# Side-chain replacements in a minibinder against an ASCH domain-containing protein

The target was an ASCH domain-containing protein.

Target sequence: MSTTGTGTSTSTSTSHDIDIDSLTPEGMARIPKDEFAYPGPVRDALTASILAGRKTSTACLHREFEILDERIPKAGDLRMLIDSHGQDIAILRYTSIESKRFIDVDDRHAIDEGEGYTDAAGWRKAHANFWNSTEYREEFGQDFTINDDTLVTLERFEVARLL

Starting binder sequence: MSEEELEELKEKLREMSLDEIFEAAREFYDEVVRDEVGEDDVFKVYRLGDSLFFKLSNNQSVVVFLEEEDIGVYGNDPEVVRQFQEFLLRR

The two are predicted to dock like this:
Amino acid sequence: MSTTGTGTSTSTSTSHDIDIDSLTPEGMARIPKDEFAYPGPVRDALTASILAGRKTSTACLHREFEILDERIPKAGDLRMLIDSHGQDIAILRYTSIESKRFIDVDDRHAIDEGEGYTDAAGWRKAHANFWNSTEYREEFGQDFTINDDTLVTLERFEVARLL
Amino acid sequence: MSEEELEELKEKLREMSLDEIFEAAREFYDEVVRDEVGEDDVFKVYRLGDSLFFKLSNNQSVVVFLEEEDIGVYGNDPEVVRQFQEFLLRR
């Protein structure tokens, strides 16, 4: 089954955000979990960075959506932030989704990753190491090697509700 | 906040126990934040590795980082962060 077909991206001229106050418990339960890293110290640090307002952006490779047969997120989508014990802590709302070449990722994204990067060069070095790692390749393809033209999807978000 | 006050805050946080930080955050919530957000007690605390997260309202929080290389107060509302920093310094 191919997932290379395109869904037509629906864009609106205004933010059409779900009113979180109007969600039923069932609607809340249907919000997809956002699992930053495996449970443990890394997830704890990323979760703390998000809640501190330091982390407002994250990145994945565009190829991952095709491999996992997943829809690319869009502005307005909600995700449930969970801690290392699986507890729901906050609702995140995506505010922008942008795909660009790896080499074109800028300093603003690097800083907004909330992990101490001060510029895109440092961010690229760390992420090239990760995306070329054995661990990444075991999940996403043994013959993958990142290059300047690799398509990166940047997902910006905000904390929309504290639980 | 001045660089001097920030260093004073970091030193104070280095010397506080987790219980003391919790009590300060609870007092800050009760004395400063709760009057502004209403009568319901919505205060929560979560331990996140070497950090403590304090929920102060549906939209306001502070996070206290206690890592050796990164000690300080952060959060999603700069005014609330500043108020908590000053509250800690006065304590």
């Amino acid at each position: 089954m191919s997932t290379t077909g395109t869904g037509t991206s629906t864009s609106t001229s205004t933010s059409h955000d779900i009113d979180i106050d109007s969600l039923t418990p069932e609607g809340m339960a249907r919000i997809p979990k956002d699992e930053f890293a495996y449970p443990g110290p890394v997830r704890d640090a990323l979760t703390a960075s998000i809640l501190a307002g330091r982390k407002t952006s994250t990145a994945c490779l565009h190829r991952e959506f095709e491999i996992l047969d997943e829809r690319i997120p869009k502005a307005g989508d909600l995700r449930m932030l969970i801690d290392s014990h699986g507890q729901d802590i906050a609702i995140l709302r995506y505010t922008s989704i942008e795909s660009k070449r790896f080499i074109d990722v800028d300093d603003r994204h690097a800083i907004d990753e909330g992990e101490g990067y001060t510029d895109a060069a440092g961010w690229r070095k760390a992420h090239a190491n990760f995306w070329n790692s054995t661990e990444y390749r075991e999940e996403f393809g043994q013959d993958f090697t990142i290059n300047d033209d690799t398509l990166v999807t940047l997902e910006r978000f905000e904390v929309a509700r504290l639980l | 906040m001045s660089e001097e006050e920030l260093e004073e805050l970091k030193e104070k946080l280095r010397e506080m126990s987790l219980d003391e930080i919790f009590e300060a955050a609870r007092e800050f919530y009760d004395e400063v934040v709760r009057d502004e957000v209403g009568e319901d007690d919505v205060f929560k605390v979560y331990r996140l590795g070497d950090s403590l997260f304090f929920k102060l309202s549906n939209n306001q929080s502070v996070v206290v980082f206690l890592e050796e290389e990164d000690i300080g107060v952060y959060g999603n509302d700069p005014e609330v962060v500043r108020q908590f920093q000053e509250f800690l310094l006065r304590r």

All structures and outcomes described here were computed rather than measured.

## Step 1: Ala49 and Glu58

With alanine in place of Gly49 and glutamate in place of Asn58, both in loops, the binder underperformed the starting baseline in silico. Ala49 and Leu48 gained contact with target Asp44, and Glu58 kept asparagine's contacts with target Arg161 and Leu162. Binder Phe53, however, lost its hold on Leu162, which may explain the decline.

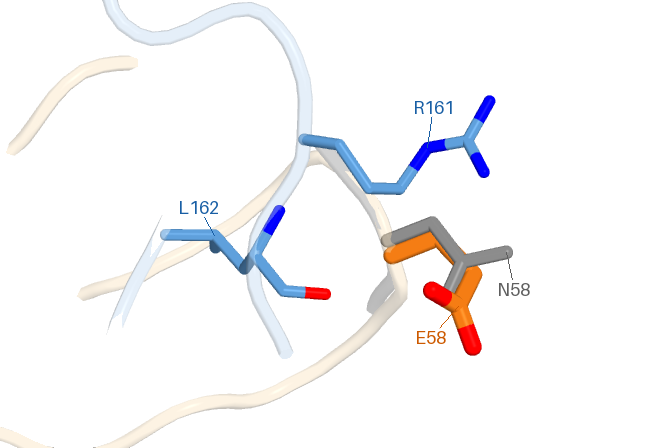
Glutamate (orange) in place of binder Asn58 (gray), with target Arg161 and Leu162 (blue). Dashes in these pictures mark polar contacts in a single prediction; the description keeps to bonds found in a majority of the models.

## Step 2: Asp58

Aspartate in place of Asn58 left predicted binding about the same, and the baseline stood. Both residues lay against target Arg161 and made a backbone-to-backbone hydrogen bond with target Leu162, a bond that needs no particular side chain.

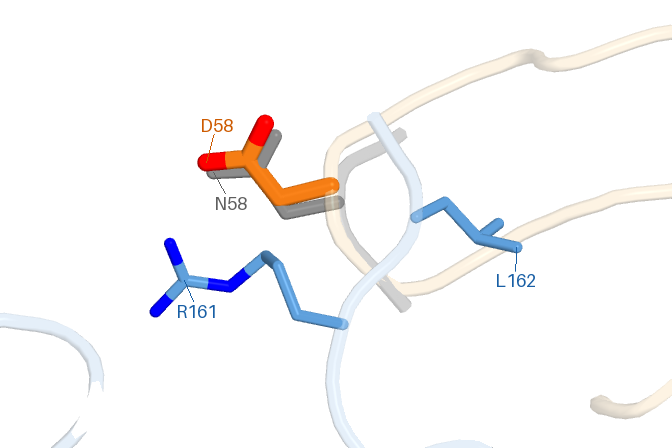
Aspartate in place of Asn58, with target Arg161 and Leu162.

## Step 3: Tyr58 and Glu70

With tyrosine in place of Asn58 and glutamate in place of Asp70, the modelled interaction got weaker. Loop residue Asp70 had formed a salt bridge with target Arg54. The variant could not be placed reliably, so contacts did not reveal which replacement mattered.

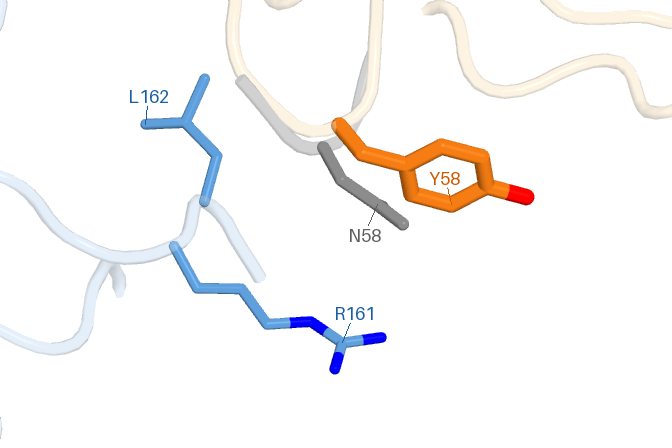
Tyrosine in place of Asn58, with target Arg161 and Leu162.

## Step 4: Asn49 and Arg65

Asparagine in place of Gly49 and arginine in place of Phe65 were predicted to diminish binding greatly. On the binder's third strand, Phe65 had covered target Ala48, Ala52 and Arg54. No dependable pose emerged, but a positive charge beside Arg54 could have been unfavorable, and Asn49 may also have contributed.

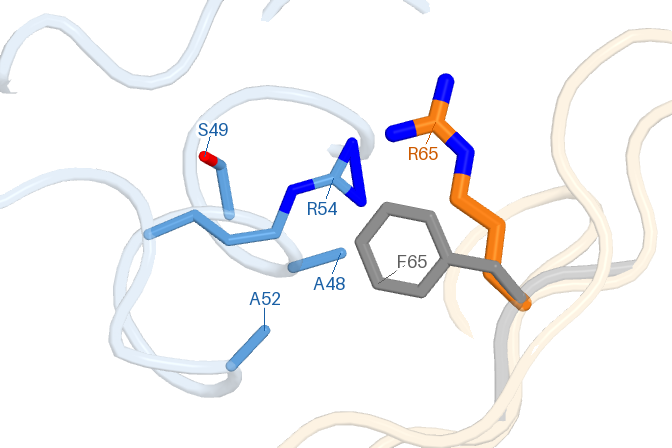
Arginine in place of Phe65, overlaid on the earlier pose, with target Ala48, Ala52 and Arg54.

## Step 5: Arg48 and Ile55

A design with arginine in place of Leu48 and isoleucine in place of Lys55 badly underperformed in silico. Leu48, on the first strand, had rested against target Thr47 and Ala48. Lys55, on the second, had hydrogen-bonded to the target backbone at Leu162 and Leu163, which isoleucine's side chain cannot do. With the new pose uncertain, either loss could have mattered.

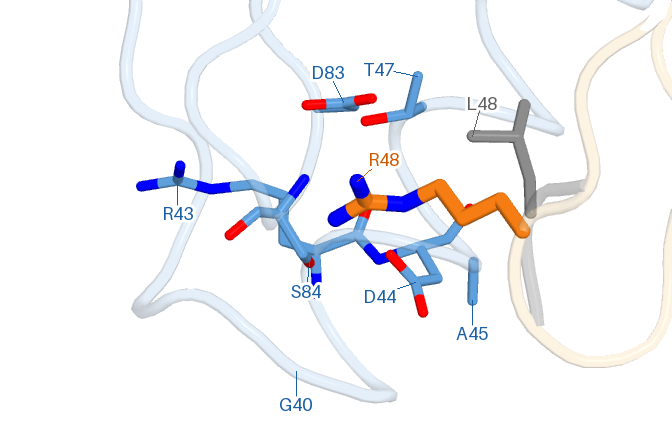
Arginine in place of Leu48, overlaid on the earlier pose, with target Asp44, Thr47 and Asp83.

## Step 6: Ser65

Serine in place of Phe65 weakened the modelled interaction and left its geometry uncertain. Small, polar serine probably could not cover target Ala48, Ala52 and Arg54 as the ring had.

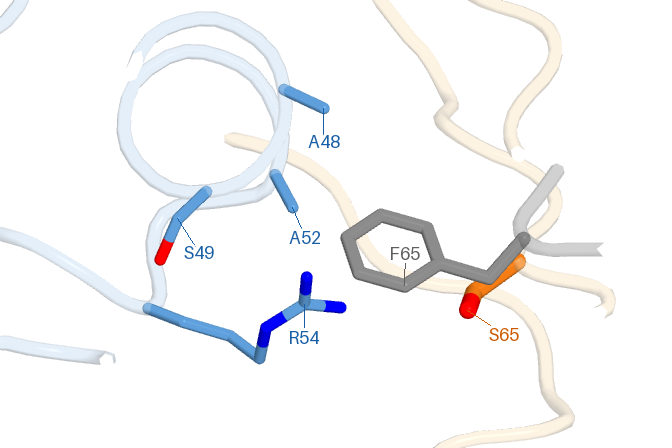
Serine in place of Phe65, with target Ala48, Ala52 and Arg54.

## Step 7: Gln48

Glutamine in place of Leu48 was, by itself, predicted to diminish binding sharply. No reliable pose was found, but the result suggested that the helical surface at target Thr47 and Ala48 suited a nonpolar side chain better than an amide.

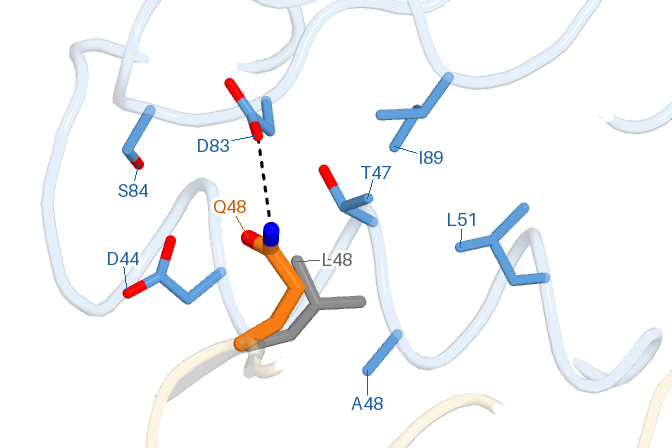
Glutamine in place of Leu48, with target Thr47, Ala48 and Leu51.

## Step 8: Lys48 and Lys75

With lysine in place of both Leu48 and Gly75, the modelled interaction got much weaker. Gly75, on the fourth strand, had hydrogen-bonded backbone to backbone with target Ala52. The variant's placement was unresolved. A long side chain might have obstructed that close approach, although losing Leu48 could have been enough.

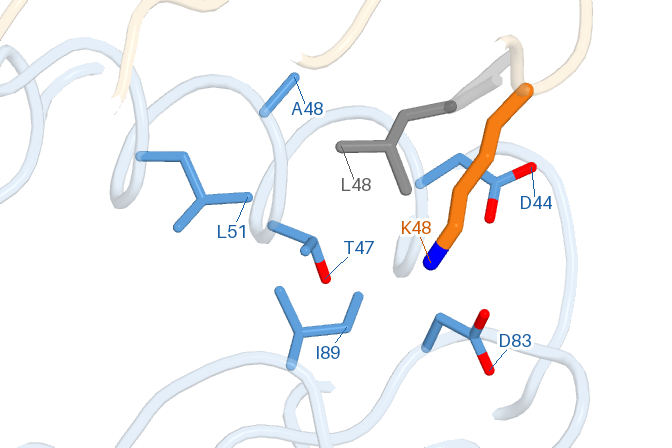
Lysine in place of Leu48, overlaid on the earlier pose, with target Thr47, Ala48 and Leu51.

## Step 9: Arg46

Arginine in place of Tyr46 outperformed the starting design in silico and gave a new baseline. On the first strand, tyrosine had simply leaned against target Gln87. Arginine hydrogen-bonded to that residue, formed a salt bridge with target Asp83 and touched target Ile89. Its long stem and charged tip apparently suited this mixed acidic and nonpolar patch.

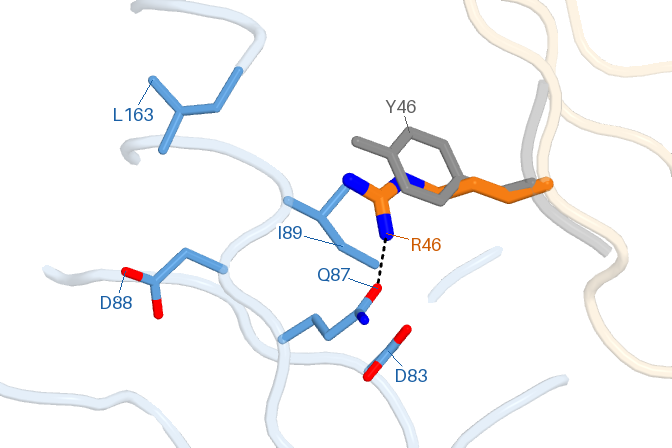
Arginine in place of Tyr46, with target Asp83, Gln87 and Ile89.

## Step 10: Trp44 and Leu53

Tryptophan in place of Lys44 and leucine in place of Phe53 made the modelled interaction far weaker than the Arg46 baseline's. Trp44 preserved lysine's contacts with target Leu163. On the second strand, Leu53 still met target Leu51 but traded target Leu162 for Ile89, while binder Ser61 came against Leu162. Leucine may have been too small to span Leu51 and Leu162, though tryptophan's effect was not separated.

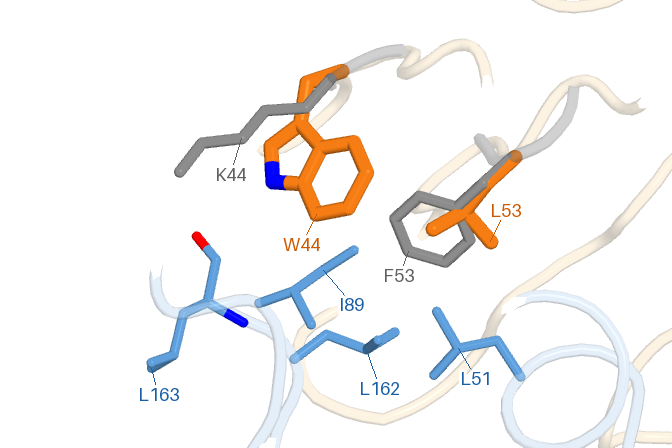
Leucine in place of Phe53 and tryptophan in place of Lys44, with target Leu51, Ile89, Leu162 and Leu163.

## Step 11: Phe48 and Arg63

Phenylalanine in place of Leu48 and arginine in place of Val63 underperformed by a wide margin in silico. Val63, on the third strand, had nestled against target Leu51 and Ala52. Burying a charge there or crowding position 48 could have been costly, but no trustworthy pose showed which.

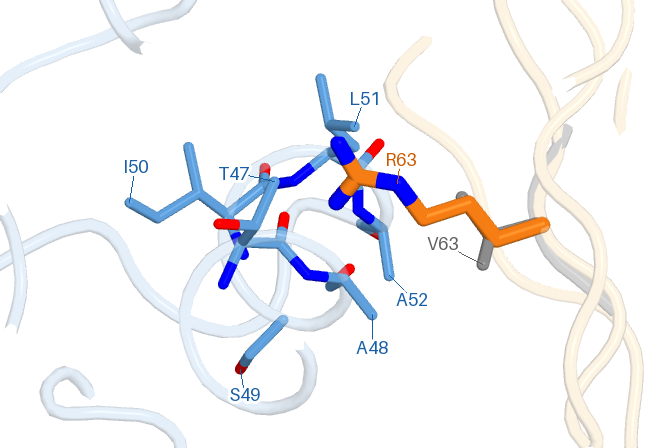
Arginine in place of Val63, overlaid on the earlier pose, with target Ala48, Leu51 and Ala52.

## Step 12: Asp58 and Arg89

Aspartate in place of Asn58 and arginine in place of Leu89 roughly matched the baseline in silico and were not kept. Asp58 again retained the contacts with target Arg161 and Leu162. Binder position 89, in the third helix, had no consistent target contact before or after.

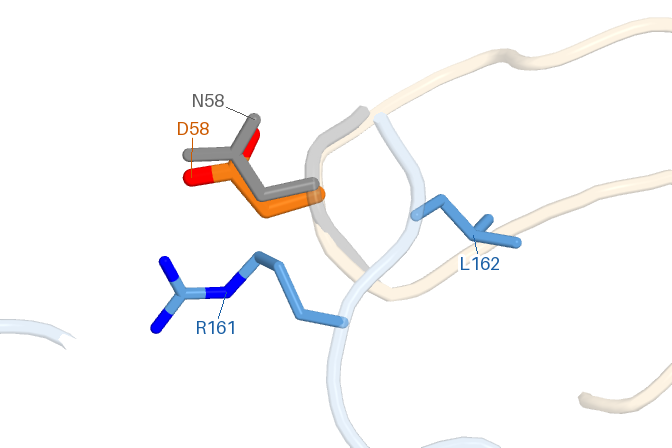
Aspartate in place of Asn58, beside target Arg161 and Leu162.

## Step 13: Trp46 and Phe48

Tryptophan in place of Arg46 and phenylalanine in place of Leu48 were predicted to diminish binding severely. The pose was uncertain, but tryptophan could not have kept the salt bridge to target Asp83, and two bulky rings may have crowded the first strand's contact surface.

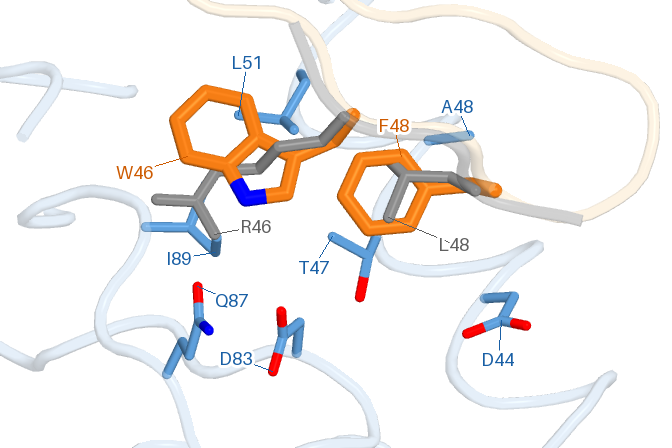
Tryptophan in place of Arg46 and phenylalanine in place of Leu48, with target Thr47, Ala48, Asp83 and Gln87.

## Step 14: Trp29 and Leu59

With tryptophan in place of Tyr29 and leucine in place of Asn59, the modelled interaction got stronger, and both joined the baseline. Loop residue Asn59 had only grazed target Ala160, Arg161 and Leu162, whereas leucine settled against Ala160. That nonpolar contact was a plausible cause. Position 29, in the second helix, made no lasting target contact, but an indirect contribution remained possible.

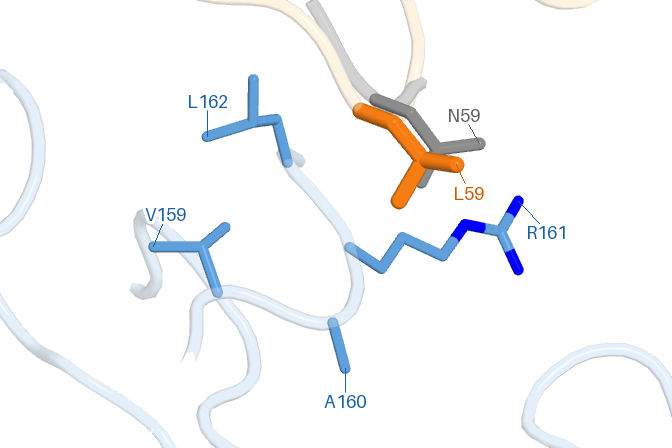
Leucine in place of Asn59, with target Val159, Ala160, Arg161 and Leu162.

## Step 15: Asp58 and Glu70

Aspartate in place of Asn58 and glutamate in place of Asp70 made little difference to predicted binding, so the baseline stayed. Asp58 kept the backbone bond to target Leu162 and touched target Arg161, a contact this baseline's asparagine lacked. Glu70 maintained the salt bridge with target Arg54, suggesting that either acid could serve.

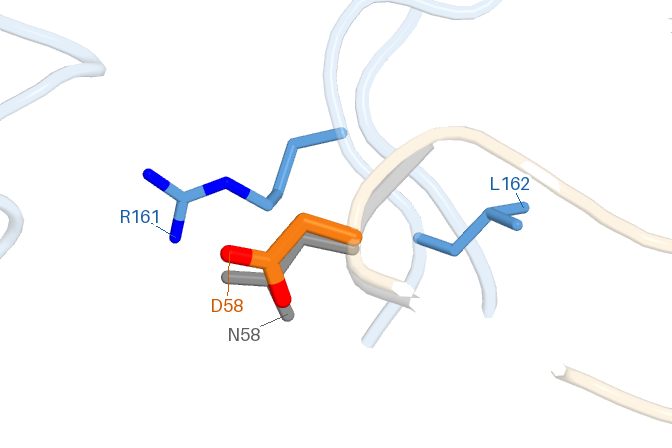
Aspartate in place of Asn58, near target Arg161 and Leu162.

## Step 16: Ile22 and Gly61

Isoleucine in place of Phe22 and glycine in place of Ser61 were predicted to boost binding, and both were carried forward. Position 22, in the second helix, had no persistent target contact. On the third strand, glycine gave up serine's hydrogen bond to the backbone of target Leu51 and most of its contact with target Leu162.

Elsewhere, new hydrogen bonds linked binder Arg46 to the backbone of target Leu163, and binder Tyr74 to target Arg54. Arg46 lost its salt bridge with target Asp83, and Leu59 left target Ala160. The binder may have resettled, but this mixed exchange did not clearly explain the gain.

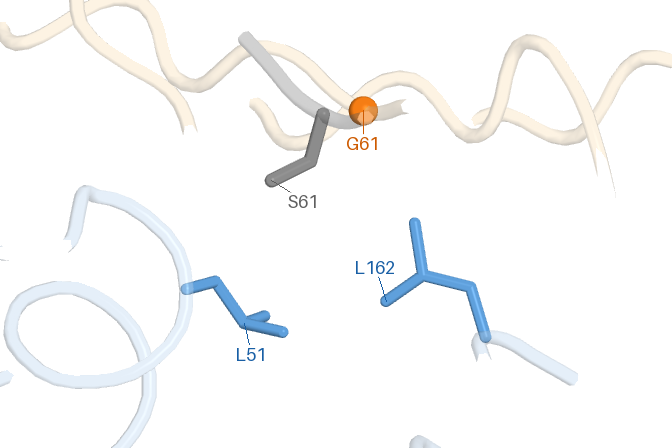
Glycine in place of Ser61, with target Leu51 and Leu162.

## Step 17: Glu58

Glutamate in place of Asn58 left the modelled interaction essentially unchanged and was not adopted. It kept asparagine's contacts and added a salt bridge with target Arg161. The cost of stripping water from the charges may have offset their attraction.

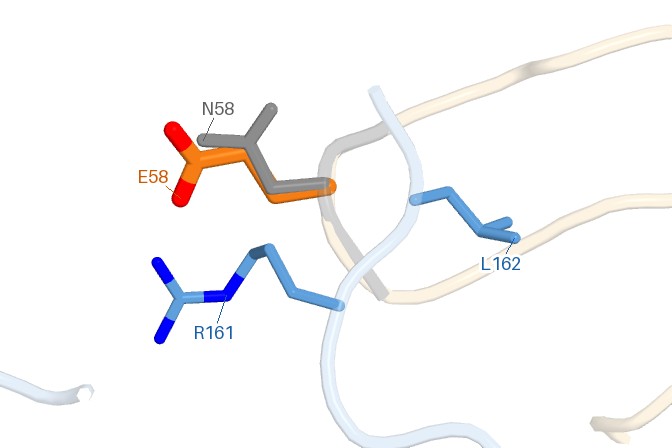
Glutamate in place of Asn58, with target Arg161 and Leu162.

## The resulting design

The best design came from step 16 and far outperformed the start in silico. It carried Ile22, Trp29, Arg46, Leu59 and Gly61.

Final binder sequence: MSEEELEELKEKLREMSLDEIIEAAREFWDEVVRDEVGEDDVFKVRRLGDSLFFKLSNLQGVVVFLEEEDIGVYGNDPEVVRQFQEFLLRR

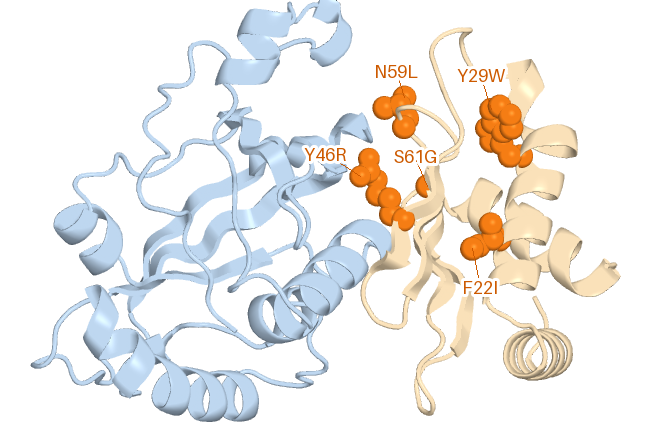
The final complex, with the target pale blue, the binder pale orange and side chains that differ from the start as orange spheres.

## What this target wanted from a binder

The predictions favored a nonpolar sheet face, with binder Leu48, Phe53, Val63 and Phe65 covering target Thr47, Ala48, Leu51, Ala52 and Leu162. Single replacements supported leucine at 48 and phenylalanine at 65, while the evidence for 53 and 63 came only from pairs.

Around that face, they favored arginine over tyrosine at binder position 46. In the final model, Arg46, Lys44 and Lys55 hydrogen-bonded to the target backbone at Leu162 or Leu163, while an acid at 70 and Tyr74 engaged target Arg54. Binder Gly49, Asn58 and Gly75 supplied backbone hydrogen bonds, with position 58 also accepting either acid without gain. Leu59 and Gly61 were favored, though each only alongside a second replacement.

The changes to avoid were polar or charged residues on the nonpolar face and, less certainly, a larger residue at 48 or a smaller one at 53.